A nanobody against an Actinomycetes VOC domain-containing protein

The surface that this nanobody covered on its target, a VOC domain-containing protein from Actinomycetes, was mostly helical. It ran from an acidic patch at the start of one helix, along a face of small and aliphatic residues to a lysine, and across a short helical segment to a strand.

The target sequence was: MHLRHLALPVRDYERSLGFYTKYFGFDATTAQSYPDGTVIVRNADGFDLALHPDAEVSVPSGFLHFGFAMADADAVRVLCARLEADGVAVVERDDEPALVSFKCLDPDGWRVEVYWESAVTVIDKIALHPGRQTRAW

The starting nanobody was: QVQLVESGGGLVQAGGSLRLSCAASGIKGRIIYVGWYRQAPGKERELVAGIHIKYNDDYYADSVKGRFTISRDNAKNTVYLQMNSLKPEDTAVYYCAALFSSGPFPSYWGQGTQVTVSS

The predicted pose of the binder on its target:
């Protein structure tokens, strides 16, 4: 079982479509419209982002977010700088040897995280569960 | 019915320039998005440049940034791709694709125009 679908209420689906295709790897040519006004767009992983028009959209507390993993820490830094240069609000960031991440706001205020996590950190988390020795002389 | 027609392809020497045009006819609703894509032999089709019309929002593949410019002529329902400083690696069939505000179906595609860059 895989999480493959996210629906967001949005005030202007064309604005949101532009945001996610420009910055987050969604392919505009996959866009399909539905009778209720929903537009669904897909990325290279086959993940569905459904943009549902809702003039009354209300974003809940600042903790609710979703995220995109990147293969490369520098790619996260470059995207963060590009978003800031384009006037997108960046609200949280972390730049550590094992984790580079930030959160930004989409056009309706939905929090979007972008992150890279080192393979060494993932291996260390797995190793710690079996109780392996983590260092030798 | 909606049709997209590319033009302006051809043979050019490395370092040269070409201007591709994508003309739309039979439009239903308004144009939301126009993109240029390319496919070289044995490779997957890739995005070159895209523009979201309502917000005049454009973006480019890293391989063409600073060399290619997407633009539009609002009076002519035409989108252009200005390709400068062409390299042999830019050799491909170039396609335009457009998304319109009406209808349940995905984007429409042109038939493509060949661009060949010789060294």
């Amino acid at each position: 079982m895989h999480l493959r679908h996210l629906a967001l209420p949005v005030r202007d689906y064309e604005r949101s479509l532009g945001f996610y295709t420009k910055y987050f790897g969604f392919d505009a040519t996959t866009a399909q419209s539905y009778p209720d006004g929903t537009v669904i767009v897909r990325n290279a992983d086959g993940f569905d982002l459904a943009l549902h028009p809702d003039a009354e959209v209300s974003v809940p507390s600042g903790f609710l977010h979703f995220g995109f993993a990147m293969a490369d820490a520098d790619a996260v830094r470059v995207l963060c700088a590009r978003l800031e240069a384009d006037g997108v609000a960046v609200v949280e960031r972390d730049d550590e040897p094992a984790l580079v991440s930030f959160k930004c706001l989409d056009p309706d205020g939905w929090r979007v995280e972008v992150y890279w996590e080192s393979a060494v950190t993932v291996i260390d988390k797995i190793a710690l569960h079996p109780g392996r020795q983590t260092r030798a002389w | 019915q909606v049709q997209l027609v590319e033009s302006g392809g051809g043979l050019v020497q490395a370092g040269g320039s070409l201007r591709l045009s994508c003309a739309a006819s039979g439009i239903k609703g308004r144009i939301i998005y126009v993109g240029w894509y390319r496919q070289a032999p044995g490779k997957e089709r890739e995005l070159v440049a895209g523009i979201h019309i309502k917000y005049n929002d454009d973006y480019y593949a890293d391989s063409v940034k600073g060399r290619f410019t997407i633009s539009r002529d609002n009076a002519k329902n035409t989108v252009y791709l200005q390709m400068n400083s062409l390299k042999p690696e830019d050799t491909a069939v170039y396609y335009c694709a457009a998304l319109f505000s009406s209808g349940p179906f995905p984007s429409y595609w042109g038939q493509g125009t060949q661009v060949t860059v010789s060294s």

All structures and outcomes here were predicted by computer, and none was measured. Numbering is sequential along each chain and follows no antibody scheme. Every substitution was in the nanobody, and each variant was compared with its parent, the best design up to that point.

In the starting model, CDR1 reached target Y13, E14 and A28, while CDR2 lay along the target from D12 to K22. CDR3 met target T29, A31 and S33, and the framework residues Y37 and W109 also rested against that threonine.

The first variant, Y55G+Y59V+A97G+P104Y, came out far behind in the prediction. In the parent, Y55 hydrogen-bonded to target D12 and lay against D12, E14 and R15, while Y59 covered target T21 and K22. A97 and P104 only grazed the target. The variant could not be placed reliably. Losing two rings from the helix was a plausible cause, though the four substitutions could not be separated.

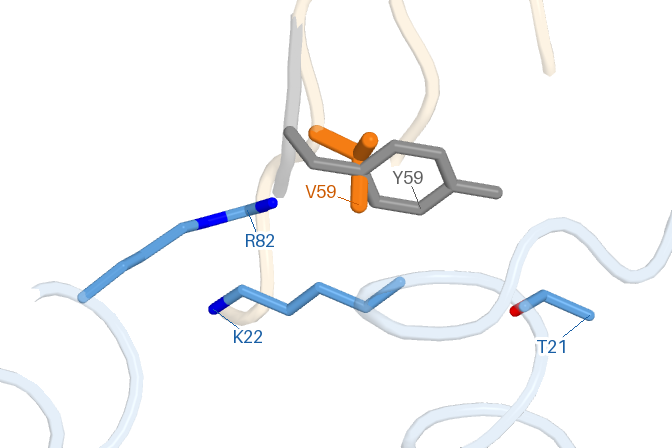
Y59V is overlaid on the parent's pose near target T21, K22 and R82, with the old side chain gray, the new one orange and target residues blue. Throughout, dashed lines are the polar contacts of just the one model drawn; the description keeps to bonds found in a majority of the models.

For H52E+D57Q+P104S, the predicted effect was strongly negative. H52 had sat on target L17, G18 and T21, with a hydrogen bond to the threonine, and D57 had formed a salt bridge with target K22. No dependable complex emerged, so I could only infer that a carboxylate suited the uncharged patch poorly, or that the salt bridge was missed.

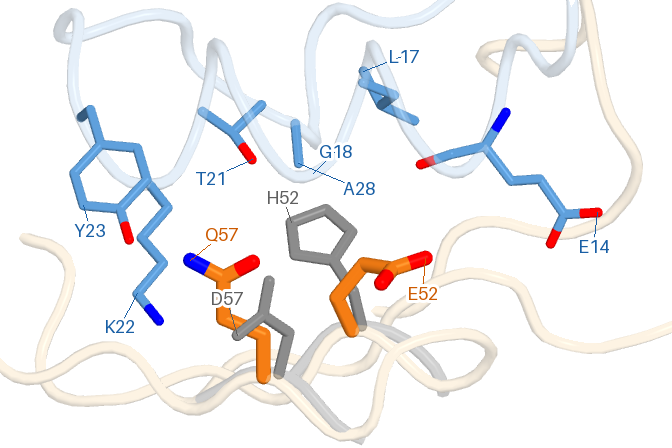
H52E and D57Q are overlaid on the parent's pose beside target L17, G18, T21 and K22.

Y33F+Y55N+D57Y+Y59H was predicted to weaken binding greatly. It altered the ring resting on target A28 and three CDR2 contacts along the helix, removing both the aromatic side chain near target D12 and the charge paired with target K22. The binding mode became uncertain, and no single substitution could be blamed.

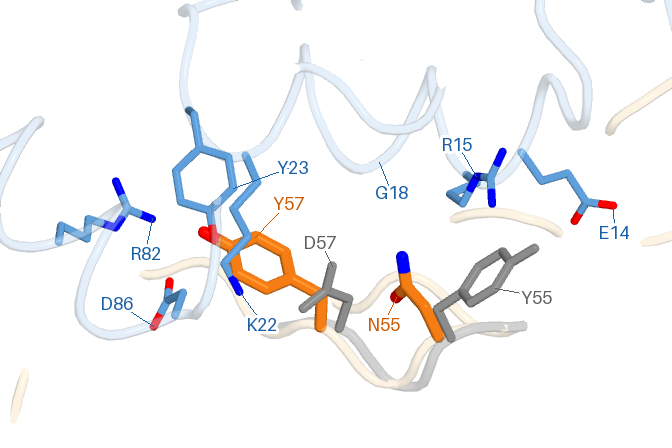
Y55N and D57Y are shown in the parent's pose with target E14, R15, G18 and K22.

I32T+Y33W+Y55R+P104Q also fell far behind in the prediction. I32 had given target Y13 and E14 a nonpolar neighbor, which threonine would make smaller and more polar. Arginine at 55 might have suited the nearby acids, but it would also have approached target R15. With no trustworthy arrangement to inspect, these remained conjectures.

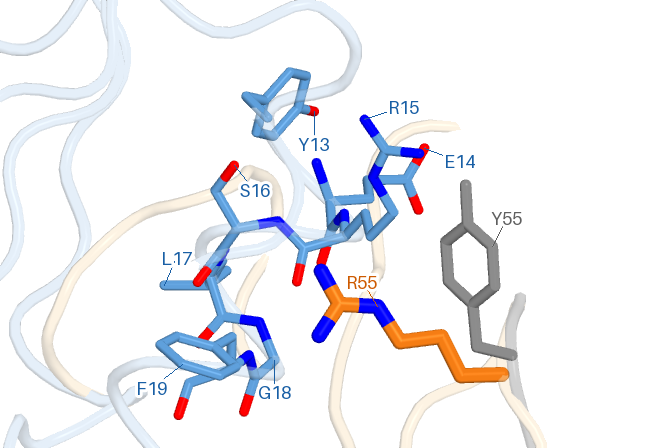
Y55R is superposed on the parent's pose alongside target Y13 through F19.

Y55E alone had a large negative predicted effect. The tyrosine's contacts with target D12, E14 and R15 gave way to a complex with no well-defined orientation. This tied a loss directly to position 55. Probably the glutamate both gave up a broad packing surface and brought unwelcome negative charge toward target D12 and E14.

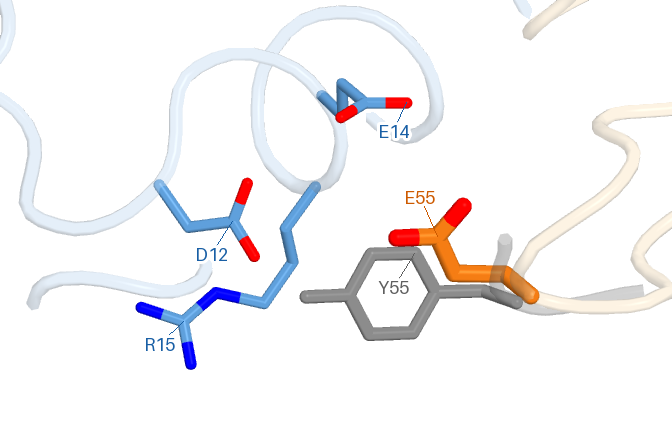
Y55E is set in the parent's pose next to target D12, E14 and R15.

P104G, also on its own, came out far behind in the prediction. The proline had brushed target S33, the glycine brushed Q32 and S33, and the nanobody's F105 gained contacts with target Y13 and S33. These contacts did not explain the loss. A more flexible CDR3 may have been costly in this particular sequence.

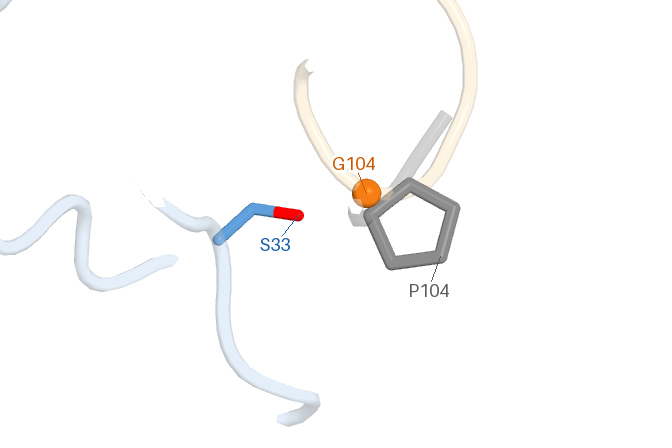
P104G is shown with target S33.

H52F was predicted to strengthen binding, and it became the parent. Phenylalanine covered target L17, G18 and T21 as histidine had, but without the hydrogen bond to T21. A glycine in a helix leaves a shallow hollow, and with a leucine beside it, this one apparently suited a nonpolar ring better. CDR3 gained contacts too, with L99 reaching target A28 and F105 reaching target A31 and Q32, so some of the benefit may have been indirect.

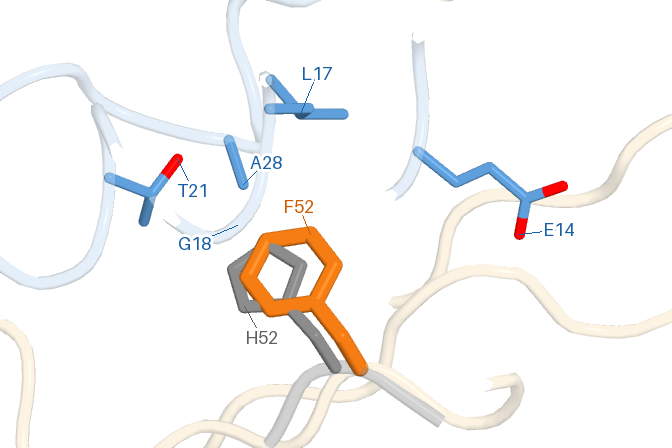
H52F is shown among target E14, L17, G18, T21 and A28.

Against this new parent, I32L+Y33L+F52H+Y59L had a strongly negative predicted effect. It reversed the preceding substitution, reshaped the side chain on target Y13 and E14, and put leucines where tyrosines had met target A28, T21 and K22. No convincing complex remained. The reversal probably contributed, but the starting design had been placed well enough with histidine, so the leucines were suspect too.

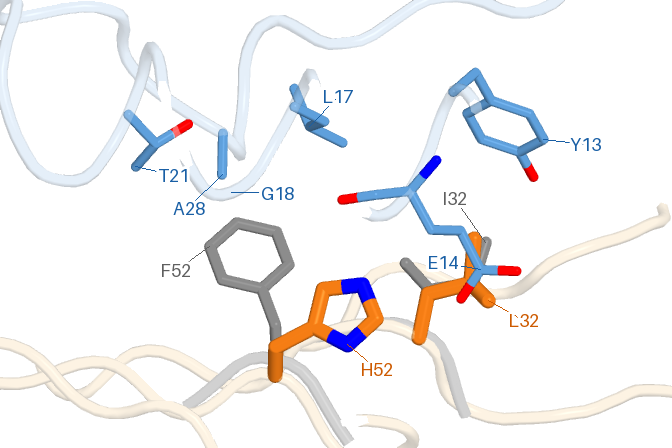
F52H and I32L are overlaid on the parent's pose near target Y13, E14, L17, G18 and T21.

Y55F+P104G+F105L+S107T came out ahead in the prediction, and all four substitutions were carried forward. F55 lost the hydrogen bond to target D12 but still lay against D12, E14 and R15, suggesting that the ring mattered more than its hydroxyl. L105 kept the phenylalanine's contacts with target A31, Q32, S33 and V39. The hydrogen bond to target S33 now came from G104, backbone to backbone, instead of from position 105. T107 engaged target T29 as serine had, while L99 left target A28. P104G had been harmful alone, so either its effect depended on its neighbors or the other substitutions outweighed it.

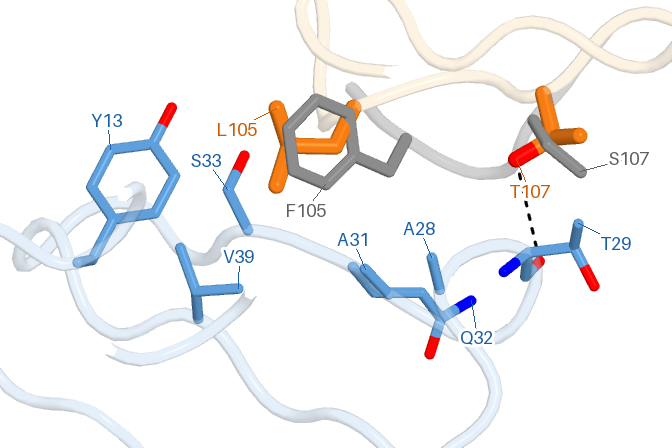
F105L and S107T are shown with target T29, A31, Q32, S33 and V39.

Y33L+F55L+D57N+D58E was predicted to weaken binding sharply. Leucines replaced the rings on target A28 and on the acidic patch, and asparagine could not preserve the salt bridge from D57 to target K22. D58 had only skimmed that lysine. The variant had no reliable placement, so keeping an acid at 58 and a hydrophobic residue at 55 was evidently not enough.

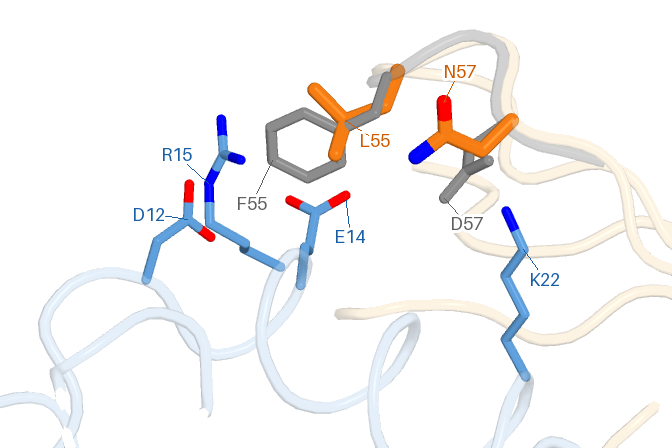
F55L and D57N are placed in the parent's pose with target D12, E14, R15 and K22.

With Y33N+F55N+Y59F+T107A, the predicted effect was again heavily negative. Two rings became small amides, the tyrosine over target T21 and K22 lost its hydroxyl, and alanine removed the group that hydrogen-bonded to the backbone of target T29. The complex was too uncertain to read, and the mild Y59F could not be judged in such company.

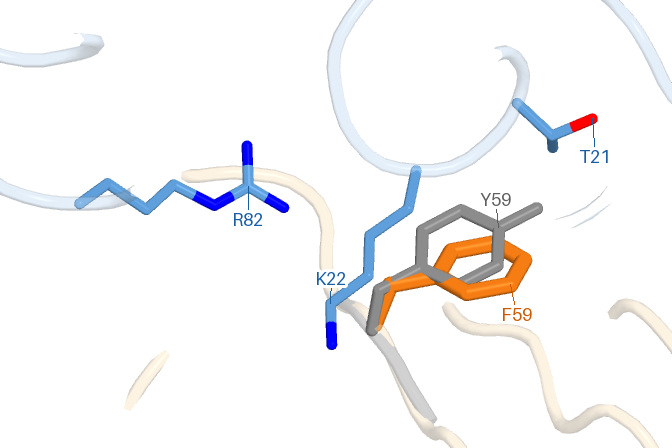
Y59F is overlaid on the parent's pose beside target T21, K22 and R82.

K54R+D58T+L99I came out about level in the prediction, and the parent was kept. K54 had formed a salt bridge with target D12, whereas arginine bridged both D12 and E14. Position 58 stayed at the fringe of target K22, and I99 contacted target A28 where leucine had contacted A31. The added salt bridge was either worth little or offset by the other substitutions.

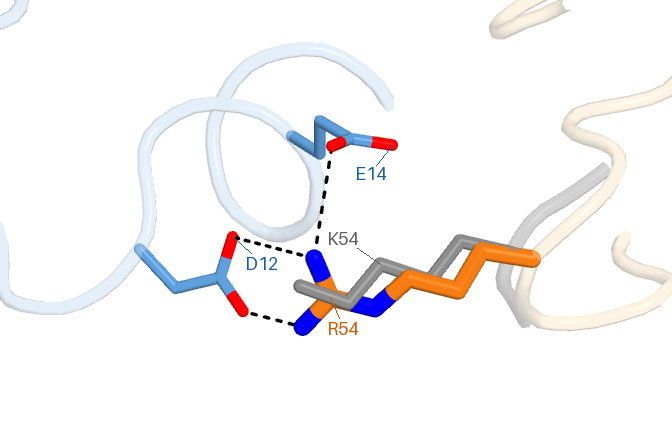
K54R is shown with target D12 and E14.

Y33H+K54R+P106K had a positive predicted effect and became the parent. H33 rested on target A28 as tyrosine had. R54 again spanned target D12 and E14, as a broad guanidinium group can, although it came close to the like charge of target R15. Neither proline nor lysine at 106 made a lasting contact. Nearby, the backbone hydrogen bond to target S33 passed from G104 to L105, which lost its contact with target Q32. Since K54R had also appeared in a neutral variant, I could not credit the gain to it alone.

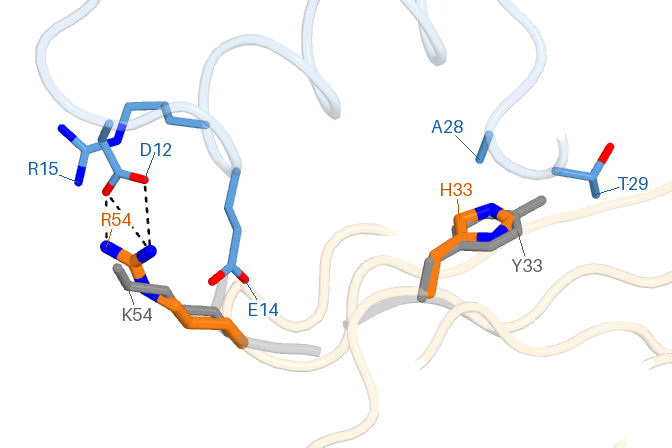
K54R and Y33H are shown with target D12, E14, R15, A28 and T29.

I32L+F55Y+L105W dropped far behind in the prediction. Y55 recovered the hydrogen bond to target D12, and W105 kept the leucine's contacts with target Y13, S33 and V39 while adding L17, A31 and Q32. L32, however, hardly reached target E14, against which isoleucine had packed. The loosened CDR1 contact or the bulk of tryptophan may have been responsible. In either case, touching more of the target did not make a better design.

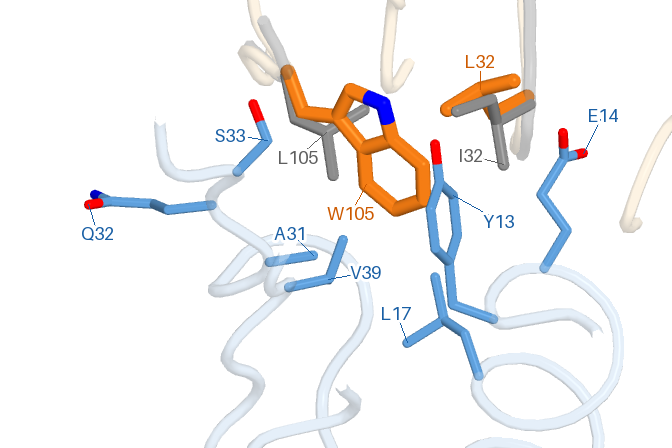
L105W and I32L are shown with target Y13, E14, L17, A31, Q32, S33 and V39.

I32A+Y59Q+L105I was predicted to weaken binding by a wide margin. Alanine all but lost the contact with target E14, and glutamine merely grazed target T21 where tyrosine had covered T21 and K22. I105 kept the backbone hydrogen bond to target S33 and stayed on Y13 and V39, with its other packing shifting from S33 to A31. Thinner packing at 32 and 59 seemed the likeliest explanation.

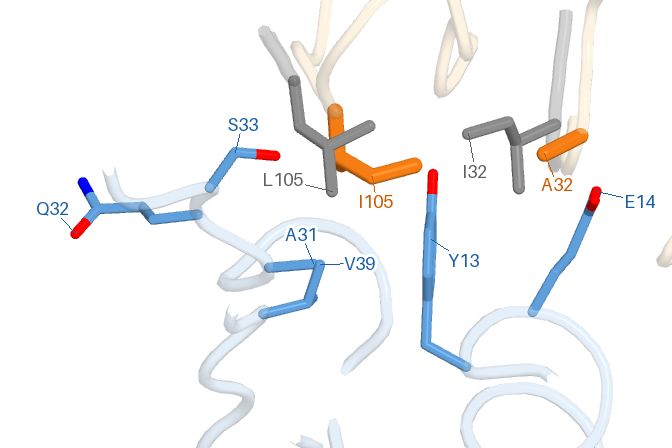
L105I and I32A are shown with target Y13, E14, A31, S33 and V39.

The predicted effect of F55D+Y59W+T107D was strongly negative. In the parent, F55 lay on target E14 and R15, Y59 on T21 and K22, and T107 on T29. The variant found no clear binding mode. An acid at 55 recalled Y55E and may have sufficed, though the larger ring at 59 and the charge at 107 could have added to the damage.

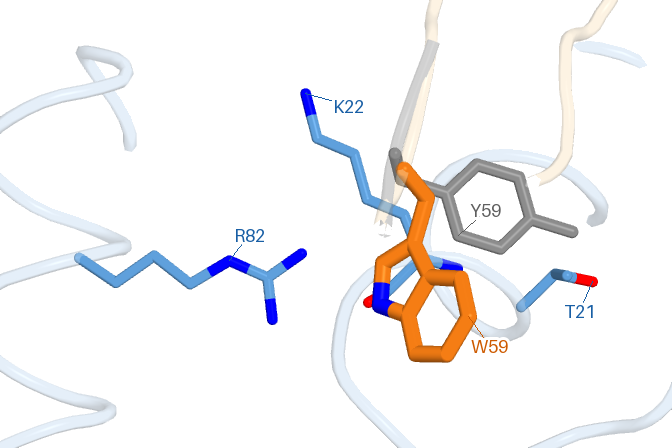
Y59W is superposed on the parent's pose near target T21, K22 and R82.

R30S+D57P+T107L came out far behind in the prediction. It removed the side chains that formed salt bridges with target E14 and K22, along with the hydroxyl bonded to the backbone of target T29. Proline may also have distorted CDR2. Without a credible complex, the cost could not be apportioned.

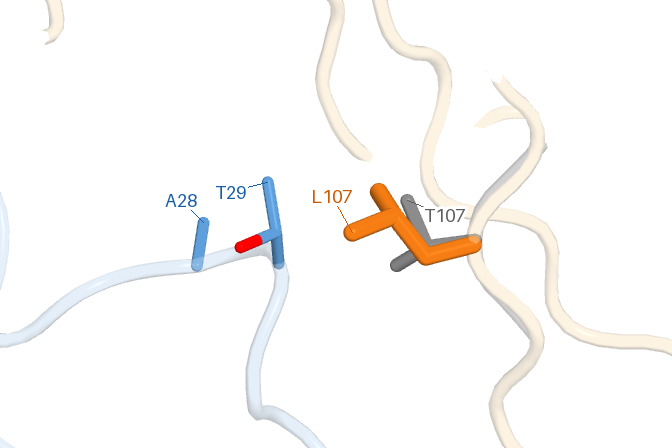
T107L is set in the parent's pose beside target A28 and T29.

T107S left predicted binding essentially unchanged, so the parent stayed. Serine, like threonine, lay against target T29 and hydrogen-bonded to its backbone. The methyl group appeared dispensable, which also suggested that S107T had contributed little to the earlier gain.

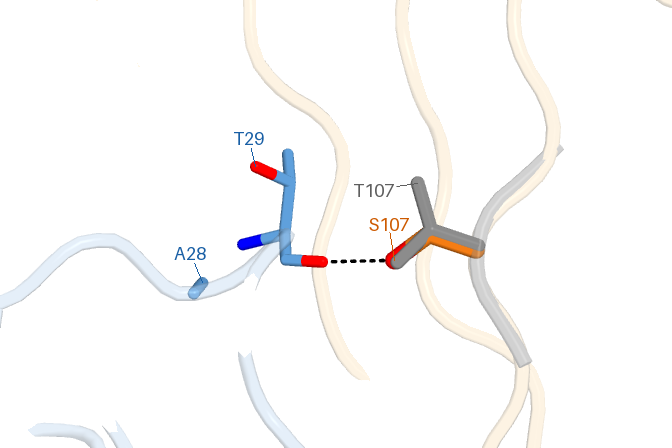
T107S is shown with target A28 and T29.

The best design overall was the one reached with Y33H+K54R+P106K. Relative to the start it carried Y33H+H52F+K54R+Y55F+P104G+F105L+P106K+S107T, and it came out far ahead in the prediction, with a confidently modelled interface.

Its sequence was: QVQLVESGGGLVQAGGSLRLSCAASGIKGRIIHVGWYRQAPGKERELVAGIFIRFNDDYYADSVKGRFTISRDNAKNTVYLQMNSLKPEDTAVYYCAALFSSGGLKTYWGQGTQVTVSS

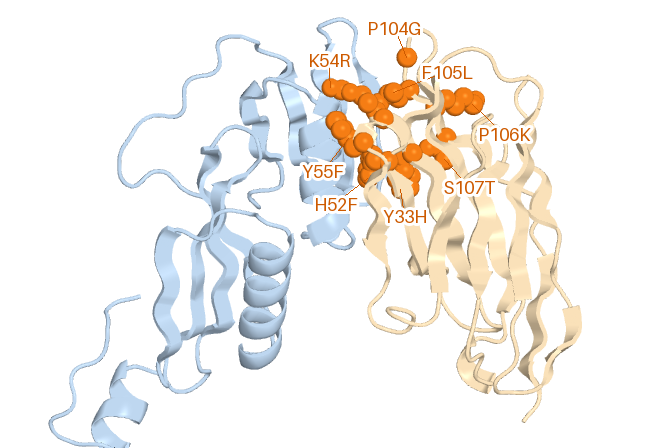
The whole final complex is shown with the target pale blue, the nanobody pale orange and the side chains that differ from the start as orange spheres.

Taken together, the predictions favored aromatic side chains along the target helix, with complementary charges at either end. The clearest preference was for phenylalanine at 52, over target L17, G18 and T21. Position 55 took phenylalanine or tyrosine against target E14 and R15, and every variant with anything else there fell far behind. The leading designs also kept I32 and R30 on target E14, a basic residue at 54 by target D12, Y59 over target T21 and K22, and D57 paired with that lysine, although these positions were only changed in combinations.

Beyond the helix, the favored designs had tyrosine or histidine at 33 on target A28, and leucine or phenylalanine at 105 against target S33 and V39. They held target T29 with serine or threonine at 107, supported by the unaltered Y37 and W109. The predictions argued most directly against an acid at 55 and against introducing glycine at 104 by itself in the starting loop. More tentatively, they disfavored reshaping I32, shrinking the rings on the helix, giving up the salt bridges, or adding bulk at 105 simply to gain contacts.